# Mutating a nanobody against a DUF3145 family protein

The target is a DUF3145 family protein from Rothia.

Target sequence: MKEALQPLSPHQTPEQTSGYIFLHASPAALTRHLEWALDSVLGQGANLTWKPQPHLPGHLCTTLIWEGAPGTAARLASALRPVGSTYFEITERATQGSDALRIMHTPILGICTVPVDRQGNFTVTEDRIKYAFEQAAGDYSELYCQFSLALGEPWDEQLEPYRQAFASQPNAIVRRASTA

Starting nanobody, numbered sequentially rather than by an antibody scheme: QVQLQESGGGLVQPGGSLRLSCAASGFTFSGDYMYWVRQAPEKGLEWVSTIDIKTNVIYYKDSVKGRFTVSRDNAKNTLYLQMNSLKPEDAAQYYCAKVEIEEDEDDGTVKPTDYRGQGTQVTVSS

In silico complex, binder last:
């Protein structure tokens, strides 16, 4: 707690973090535009290598590592979302001043952001728990729904076949990109 | 030799309309994708719209959806961008481009290659 409240000294390097971008599925027509969206956040040099997504014919997928300041995952999600017809995930590692998180997007469900602990478990914040109890108002089925949403279960369900199809590909290429 | 030539840019007031043309030579529309992209001064390239030539499915950036319409005339080998309800943020150099998709036989990776014209300027001011 005490360390999280201390200001940076003038000699400290600004915080850096990193994460993955999983572009699980995009229509082939939109891949160049996703590259430009990534470049708008990360700068020039994201030289993506696309592969067919076996789970959805006519769609391509790719994965890359990004490096940058905390908050870059949210900027990446904002840049990718307007392209519209994509399935993607973005991770961001924790720093001294920020929690780890995972952002998930599907065309139907939109954006979900879930905090992540150091073991990779999804977590639910205190405020989100309070909200879930308020919305449920004593209804067990609604409470279950609220925690399912908070943990991103509907997004996981839609994304899992794409994750599994990618993970089974030999010679997966992961490229690195950094914010300018 | 593939060549793309954009035309139809100009000065227009906010709320006005322009129709951009992209005349293609050295190829016929076939097989792949064509798109419109724009660049404002000191900014990077911004995607506007893409047409899948084979299926005629058209994709639009959310901020232009409902205001911009892509069409084509195969007899004239020309792609069009009808821009209505123009806003100051639409001012840019507009480029038409063709994308060819090449799949590597050895590992199945896909390498898009694009060809782009010289662009046409759209200015929006009162």
């Amino acid at each position: 707690m005490k360390e999280a409240l201390q200001p940076l000294s003038p000699h400290q390097t600004p915080e850096q973090t990193s994460g993955y971008i999983f572009l699980h599925a995009s229509p082939a027509a939109l891949t160049r535009h996703l590259e430009w969206a990534l470049d708008s956040v990360l700068g020039q040099g994201a030289n993506l290598t696309w592969k067919p997504q076996p789970h959805l014919p006519g769609h391509l997928c790719t994965t890359l590592i990004w490096e940058g300041a905390p908050g870059t995952a949210a900027r990446l999600a904002s840049a990718l979302r307007p392209v519209g017809s994509t399935y993607f995930e973005i991770t961001e590692r924790a720093t001294q001043g920020s929690d780890a998180l995972r952002i998930m997007h599907t065309p139907i469900l939109g954006i979900c952001t879930v905090p992540v602990d150091r073991q990779g478990n999804f977590t639910v914040t205190e405020d989100r728990i309070k909200y879930a109890f308020e919305q449920a108002a004593g209804d067990y089925s609604e409470l279950y729904c609220q925690f399912s949403l908070a943990l991103g279960e509907p997004w996981d369900e839609q994304l899992e076949p794409y994750r599994q199809a990618f993970a089974s590909q030999p010679n997966a290429i992961v490229r690195r990109a950094s914010t300018a | 030799q593939v060549q793309l030539q954009e035309s139809g840019g100009g000065l227009v007031q906010p709320g006005g309309s322009l129709r951009l043309s992209c005349a293609a030579s050295g190829f016929t529309f076939s097989g792949d994708y064509m798109y419109w992209v724009r660049q404002a001064p000191e900014k990077g390239l911004e995607w506007v719209s893409t047409i899948d030539i084979k299926t005629n499915v058209i994709y639009y950036k959310d901020s232009v959806k409902g205001r911009f319409t892509v069409s084509r005339d195969n007899a004239k080998n020309t792609l069009y961008l009808q821009m209505n309800s123009l806003k100051p943020e639409d001012a840019a150099q507009y480029y038409c481009a063709k994308v060819e998709i090449e799949e590597d036989e050895d590992d199945g990776t896909v390498k898009p290659t694009d060809y782009r014209g010289q662009g046409t300027q759209v200015t929006v001011s009162s």

All structures and binding outcomes here are computed predictions, with no measurements behind them.

## 1. p.Tyr35Ile/p.Thr50Gln

The binder's Tyr35, in CDR1, rests against target Trp36, while Thr50, in CDR2, touches target Ala29. With both mutated, predicted binding is weaker, and the starting sequence remains the working design. The variant has no reliable pose. A longer glutamine may crowd the target helix, but the two mutations cannot be judged separately.

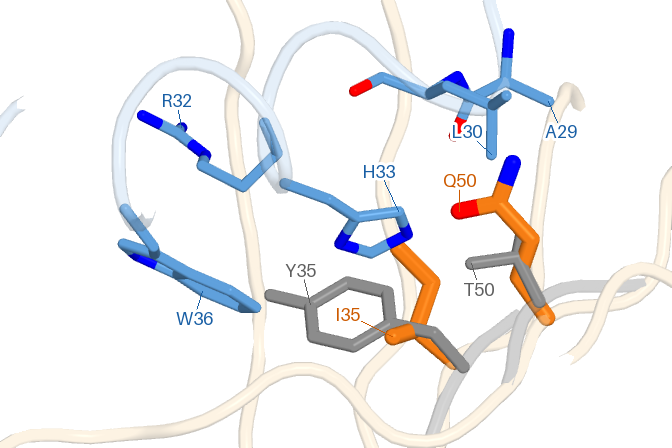
p.Tyr35Ile/p.Thr50Gln overlaid on the earlier pose, with old side chains gray, new ones orange, and target Ala29, His33 and Trp36 among those in blue. Throughout, dashed lines are the polar contacts of just the one model drawn; the discussion ignores those that don't recur across predictions.

## 2. p.Lys111Gln

Lys111, in the binder's CDR3, has no steady contact with the target. Predicted binding is about the same with glutamine, so lysine stays. Glutamine finds no partner either, and although a few contacts shift elsewhere, the positive charge seems to matter little in this design.

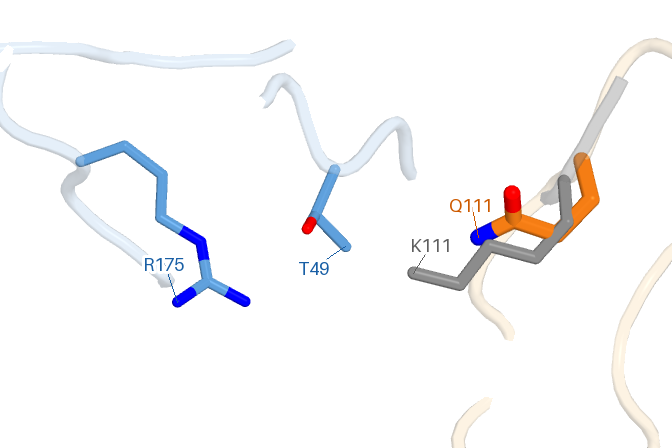
p.Lys111Gln with target Thr49 and Arg175.

## 3. p.Tyr33Met/p.Asp114Glu

In CDR1, Tyr33 lies against target Ala28 and Ala29; in CDR3, Asp114 forms a salt bridge with target Arg32. The pair gives weaker predicted binding and is dropped. No dependable pose emerges. Methionine lacks the flat ring that covers the alanines, and glutamate carries its charge one carbon farther out, so either could spoil the fit.

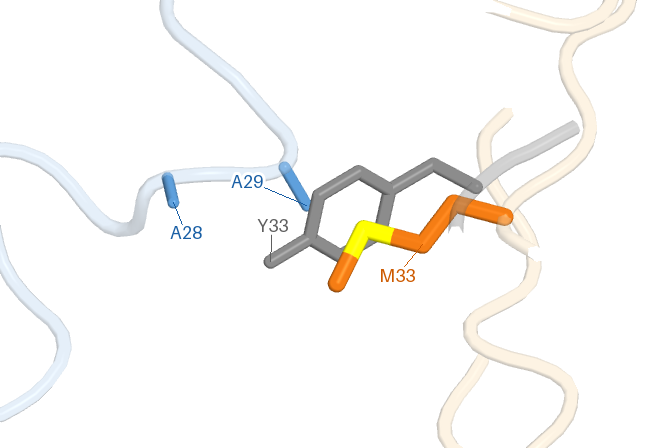
p.Tyr33Met overlaid on the earlier pose, beside target Ala28 and Ala29.

## 4. p.Tyr33Leu/p.Asp107Gln

Leucine now replaces the binder's ring over target Ala28 and Ala29, and glutamine replaces CDR3 Asp107, which only grazes target Lys51. Predicted binding is again weaker, and neither mutation is kept. The new contacts are uncertain. Losing Tyr33 is common to this trial and the previous one, which suggests that the ring matters without isolating its effect.

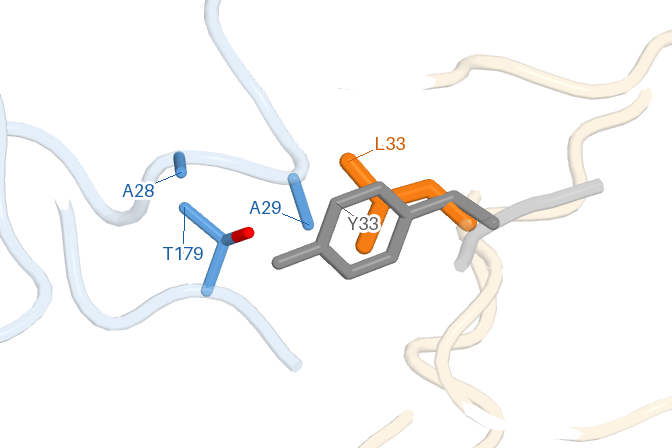
p.Tyr33Leu with target Ala28, Ala29 and Thr179.

## 5. p.Thr50Asp

Binder Thr50, which touches target Ala29, is mutated alone. Aspartate weakens predicted binding, so threonine stays. The variant cannot be placed with confidence. A plausible reason is that a carboxylate must shed water to sit against this part of the helix, and an alanine offers nothing to repay that cost.

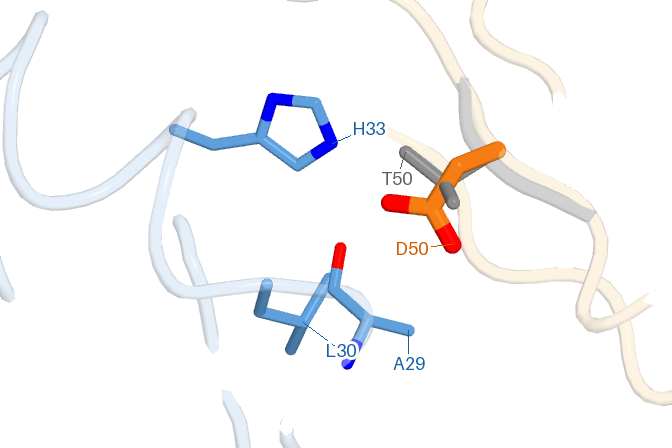
p.Thr50Asp overlaid on the earlier pose, near target Ala29, Leu30 and His33.

## 6. p.Val99Leu

Val99, at the start of CDR3, makes no consistent contact with the target. Predicted binding is stronger with leucine, and this becomes the working design. Leu99 reaches target Ala29, while binder Tyr33 loses its contact with target Ala28. The extra carbon probably lets the side chain span a gap that valine leaves open.

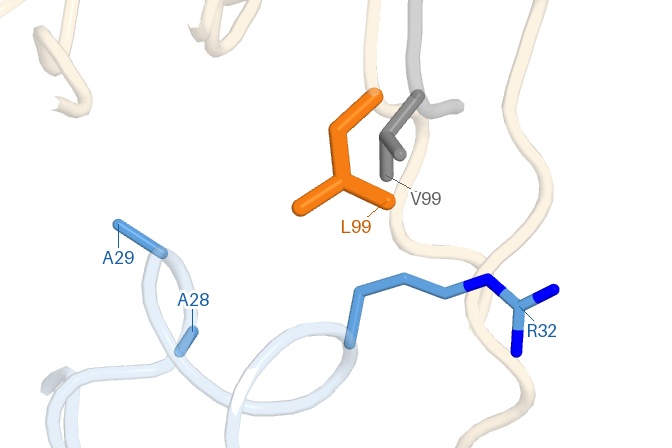
p.Val99Leu with target Ala28, Ala29 and Arg32.

## 7. p.Tyr59Val/p.Val110Leu

CDR2 Tyr59 covers target Pro27, Ala29 and Leu30. CDR3 Val110 makes a backbone-to-backbone hydrogen bond with target Trp50 and nestles against that residue, Pro52 and Leu60. Predicted binding is far weaker, and the pair is discarded.

There is no trustworthy pose to inspect. Valine at 59 would cover much less surface, and leucine at 110 could disturb the backbone pairing, so two separate patches may suffer at once.

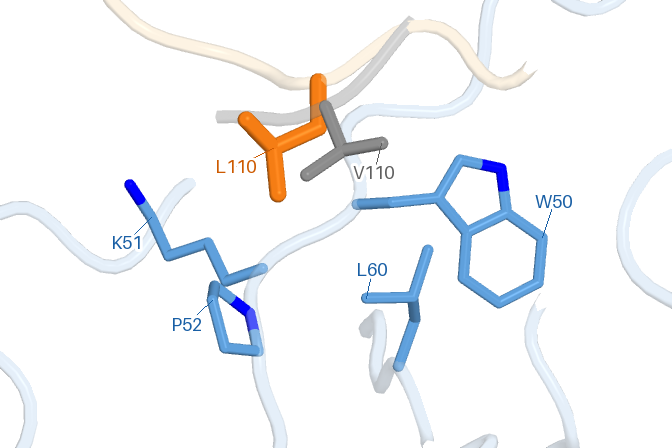
p.Val110Leu with target Trp50, Lys51, Pro52 and Leu60.

## 8. p.Asp107Thr

In the working design, CDR3 Asp107 has no steady target partner. Threonine leaves predicted binding essentially unchanged and is not adopted. Its backbone forms a hydrogen bond to target Lys51, but such a bond may add little if it merely replaces one with water.

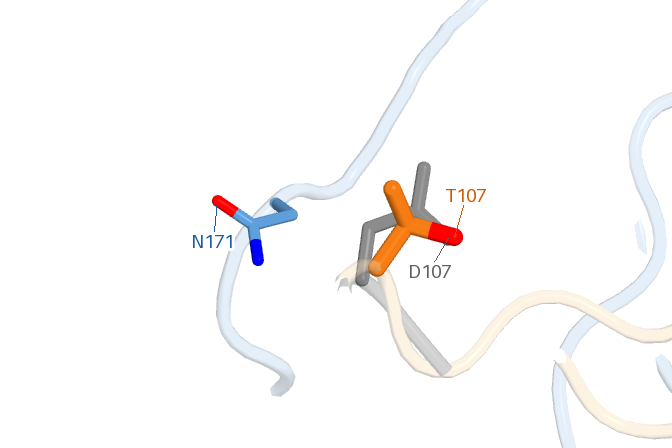
p.Asp107Thr with target Asn171.

## 9. p.Tyr35Ala/p.Ile101Leu

Binder Tyr35 now sits against target His33 and Trp36, while CDR3 Ile101 just brushes target Ala28 and Thr31. Together the mutations give stronger predicted binding, and both join Leu99 in the working design.

Ala35 hardly reaches target His33, and Leu101 settles against target Ala28. Farther along CDR3, Lys111 gains contact with target Thr49, and Pro112 with target Thr31 and Glu35, while Val110 loses its packing against target Trp50. Removing a bulky ring may let the binder reseat on the helix, or leucine may simply fit better; neither mutation is tested alone.

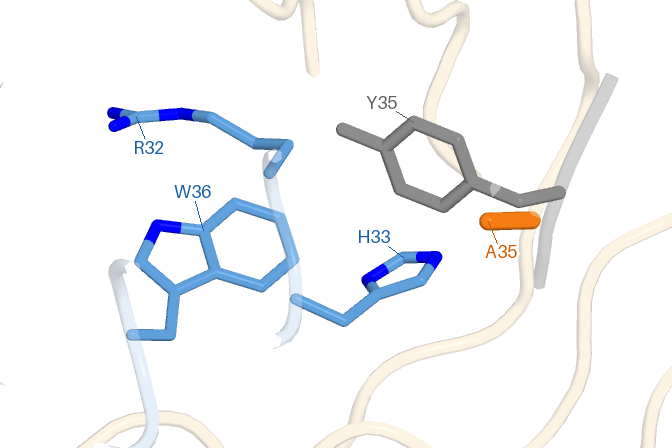
p.Tyr35Ala with target Arg32, His33 and Trp36.

## 10. p.Leu101Tyr

The binder's new Leu101 touches target Ala28. With tyrosine there, predicted binding is weaker, so leucine is retained. Tyr101 still contacts Ala28 and even adds hydrogen bonds to the target backbone at Ala28 and Ala29, so the contacts alone do not explain the result. Perhaps accommodating the hydroxyl costs more than those bonds return.

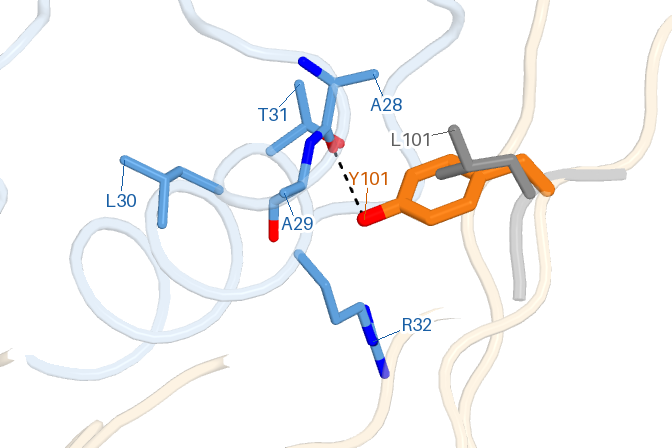
p.Leu101Tyr with the target stretch from Ala28 to Arg32.

## 11. p.Glu103Tyr

Glu103 is a CDR3 residue with no lasting target contact. The mutation makes no appreciable difference to predicted binding and is left out. Tyrosine does not engage the target either, and binder Leu101 loses its contact with target Ala28. An aromatic ring presumably offers little with no surface in reach.

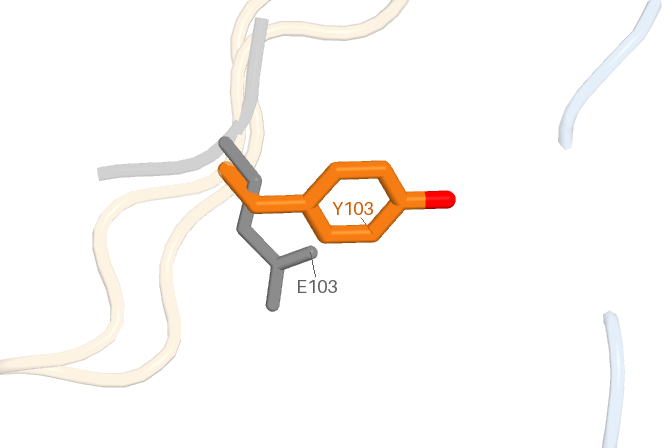
p.Glu103Tyr, with no target residue close enough to draw.

## 12. p.Thr50Trp/p.Leu101Trp

Binder Thr50 now touches and hydrogen-bonds to target His33, while Leu101 meets target Ala28. Two tryptophans make predicted binding much weaker, and the working design stands. No convincing pose is found. Crowding is a likely cause, and every variant that replaces Thr50 has fared poorly, although Trp101 may share the blame.

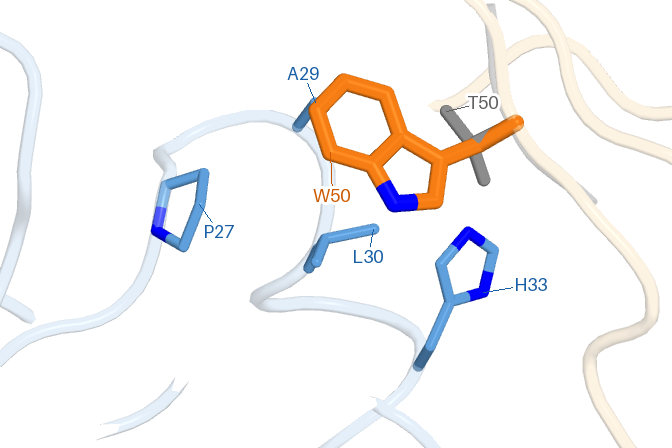
p.Thr50Trp overlaid on the earlier pose, among target Pro27, Ala29, Leu30 and His33.

## 13. p.Leu99Gln

By this point, binder Leu99 only skims target Ala29, Arg32, His33 and Trp36. Predicted binding holds about level with glutamine, and leucine stays. Gln99 hydrogen-bonds to the backbone of target Ala29 and lies against target Arg32, which also gains packing from binder Asp114. Since both leucine and glutamine extend farther than valine, reach may matter more here than hydrophobicity.

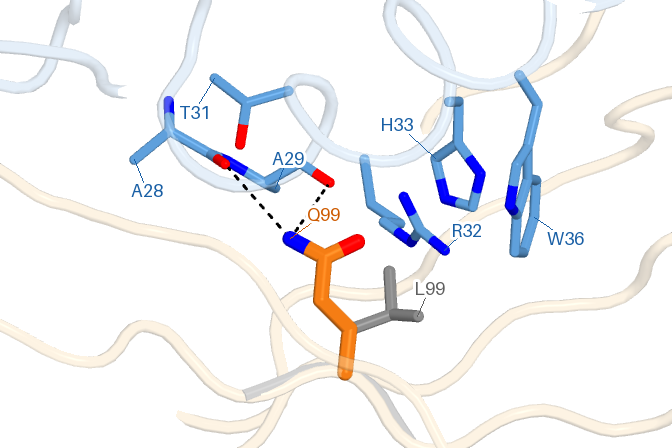
p.Leu99Gln with target residues including Ala29, Arg32, His33 and Trp36.

## 14. p.Leu101Phe

Binder Leu101, against target Ala28, becomes phenylalanine. Predicted binding is much the same, so the mutation is not carried forward. Phe101 keeps the Ala28 contact. A ring evidently fits, which points to the hydroxyl as the likely problem with tyrosine in trial 10.

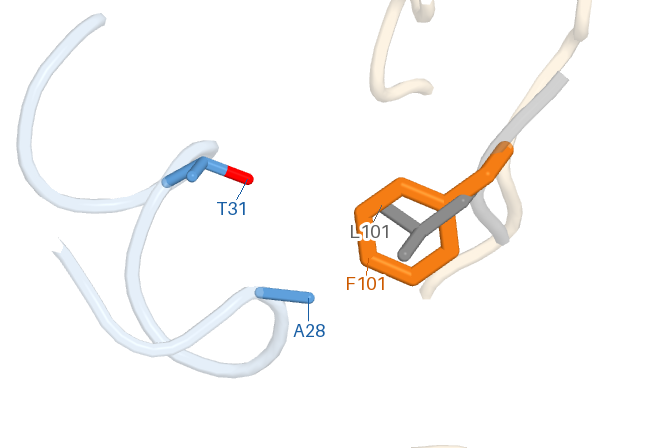
p.Leu101Phe with target Ala28 and Thr31.

## 15. p.Glu102Asp

CDR3 Glu102, which has no stable contact with the target, is shortened by one carbon. There is no real change in predicted binding, and glutamate remains. Asp102 also lacks a partner, though binder Asp114 gains packing against target Arg32. Side-chain length at 102 appears to matter little.

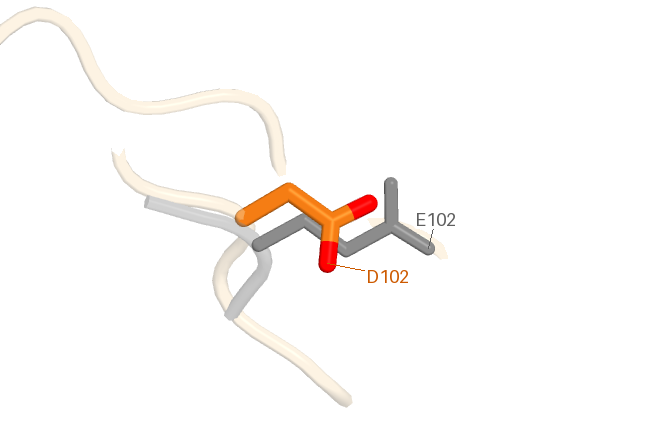
p.Glu102Asp, with no target residue near enough to show.

## 16. p.Thr109Val/p.Lys111Leu

In CDR3, Thr109 lies against target Thr49 and Lys51, and Lys111 also touches Thr49. Making both hydrophobic yields weaker predicted binding, so neither change is kept.

Val109 retains the same partners, Leu111 only grazes target Leu48, and binder Val110 regains packing against target Trp50. This polar patch may prefer polar neighbors, or the lost contact between position 111 and Thr49 may be responsible.

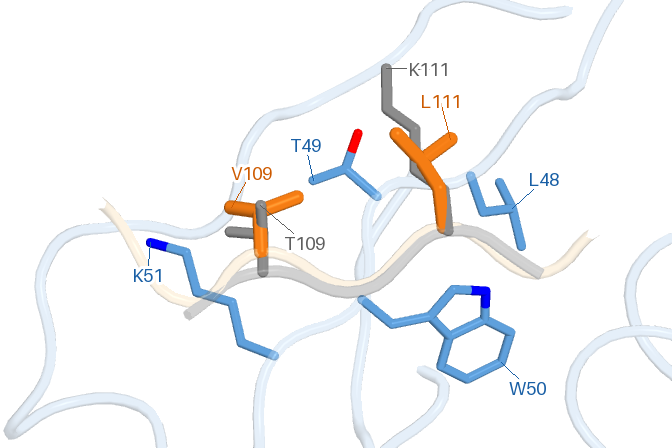
p.Thr109Val/p.Lys111Leu with target Leu48, Thr49, Trp50 and Lys51.

## 17. p.Pro112Lys

CDR3 Pro112 sits between the target's helical Thr31, Arg32 and Glu35 and its strand residue Trp50. Predicted binding is far weaker with lysine, which is rejected. Lys112 forms a salt bridge with Glu35 but brings its positive charge close to Arg32. Binder Lys111 and Asp114 also lose their packing against target Thr49 and Trp36, respectively. Repulsion and the loss of proline's compact fit probably outweigh the new bridge.

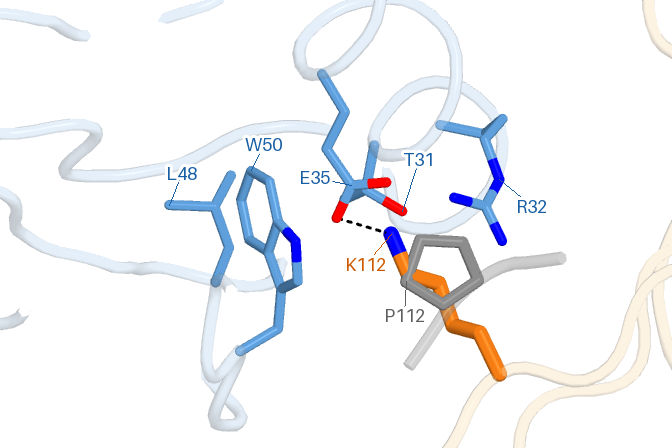
p.Pro112Lys with target Thr31, Arg32, Glu35, Leu48 and Trp50.

## 18. p.Pro112Gln

The same binder proline, wedged among target Thr31, Arg32, Glu35 and Trp50, becomes neutral glutamine. Predicted binding is weaker, and proline stays.

Gln112 touches target Thr31 and Arg32, hydrogen-bonding to the former and to the backbone of the latter, but misses Glu35 and Trp50. Binder Leu101 loses target Ala28, and Lys111 trades packing for a hydrogen bond with target Thr49. A penalty even without added charge suggests that proline's shape and rigidity matter in themselves.

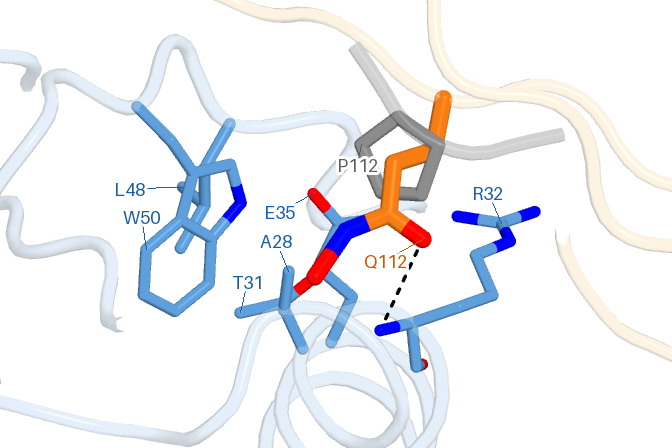
p.Pro112Gln with target residues including Thr31, Arg32, Glu35 and Trp50.

## The final design and what the target favors

The best design comes from trial 9 and carries p.Tyr35Ala/p.Val99Leu/p.Ile101Leu. Its predicted binding is far stronger than that of the starting nanobody, and its interface is modelled with moderate confidence.

Final sequence: QVQLQESGGGLVQPGGSLRLSCAASGFTFSGDYMAWVRQAPEKGLEWVSTIDIKTNVIYYKDSVKGRFTVSRDNAKNTLYLQMNSLKPEDAAQYYCAKLELEEDEDDGTVKPTDYRGQGTQVTVSS

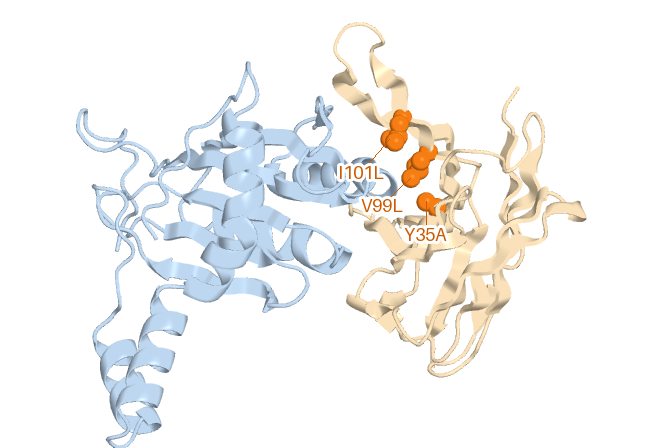
The final complex, with the target pale blue, the binder pale orange and the side chains of p.Tyr35Ala/p.Val99Leu/p.Ile101Leu as orange spheres.

The predictions favor a binder that covers the target's helical stretch from Ala28 to Trp36 with mostly aromatic and aliphatic side chains. Binder Tyr33, Tyr59 and Leu101 cover its Ala28 to Leu30 end. From the framework, Trp47 meets target Leu30, His33 and Val83, and Val37 and Leu45 meet target Trp36, though no trial tests these three. Binder position 50 appears to need a small, neutral residue like threonine, which hydrogen-bonds to target His33. Alanine at 35 is favored together with leucine at 101, where phenylalanine also serves, and position 99 accepts leucine or glutamine.

CDR3 ties this helix to the neighboring strand. Here the predictions favor keeping Val110 paired with the backbone of target Trp50, polar Thr109 and Lys111 on either side, Pro112 between helix and strand, and Asp114 bridged to target Arg32.

They argue against charge or bulk at binder position 50, tyrosine at 101, and replacing Pro112, especially with a positive residue. Removing the rings at 33 and 59 also looks risky, though that evidence comes only from paired mutations. The single changes tried at 102, 103 and 107 bring no predicted gain, and an added hydrogen bond or salt bridge is not enough by itself to improve a design.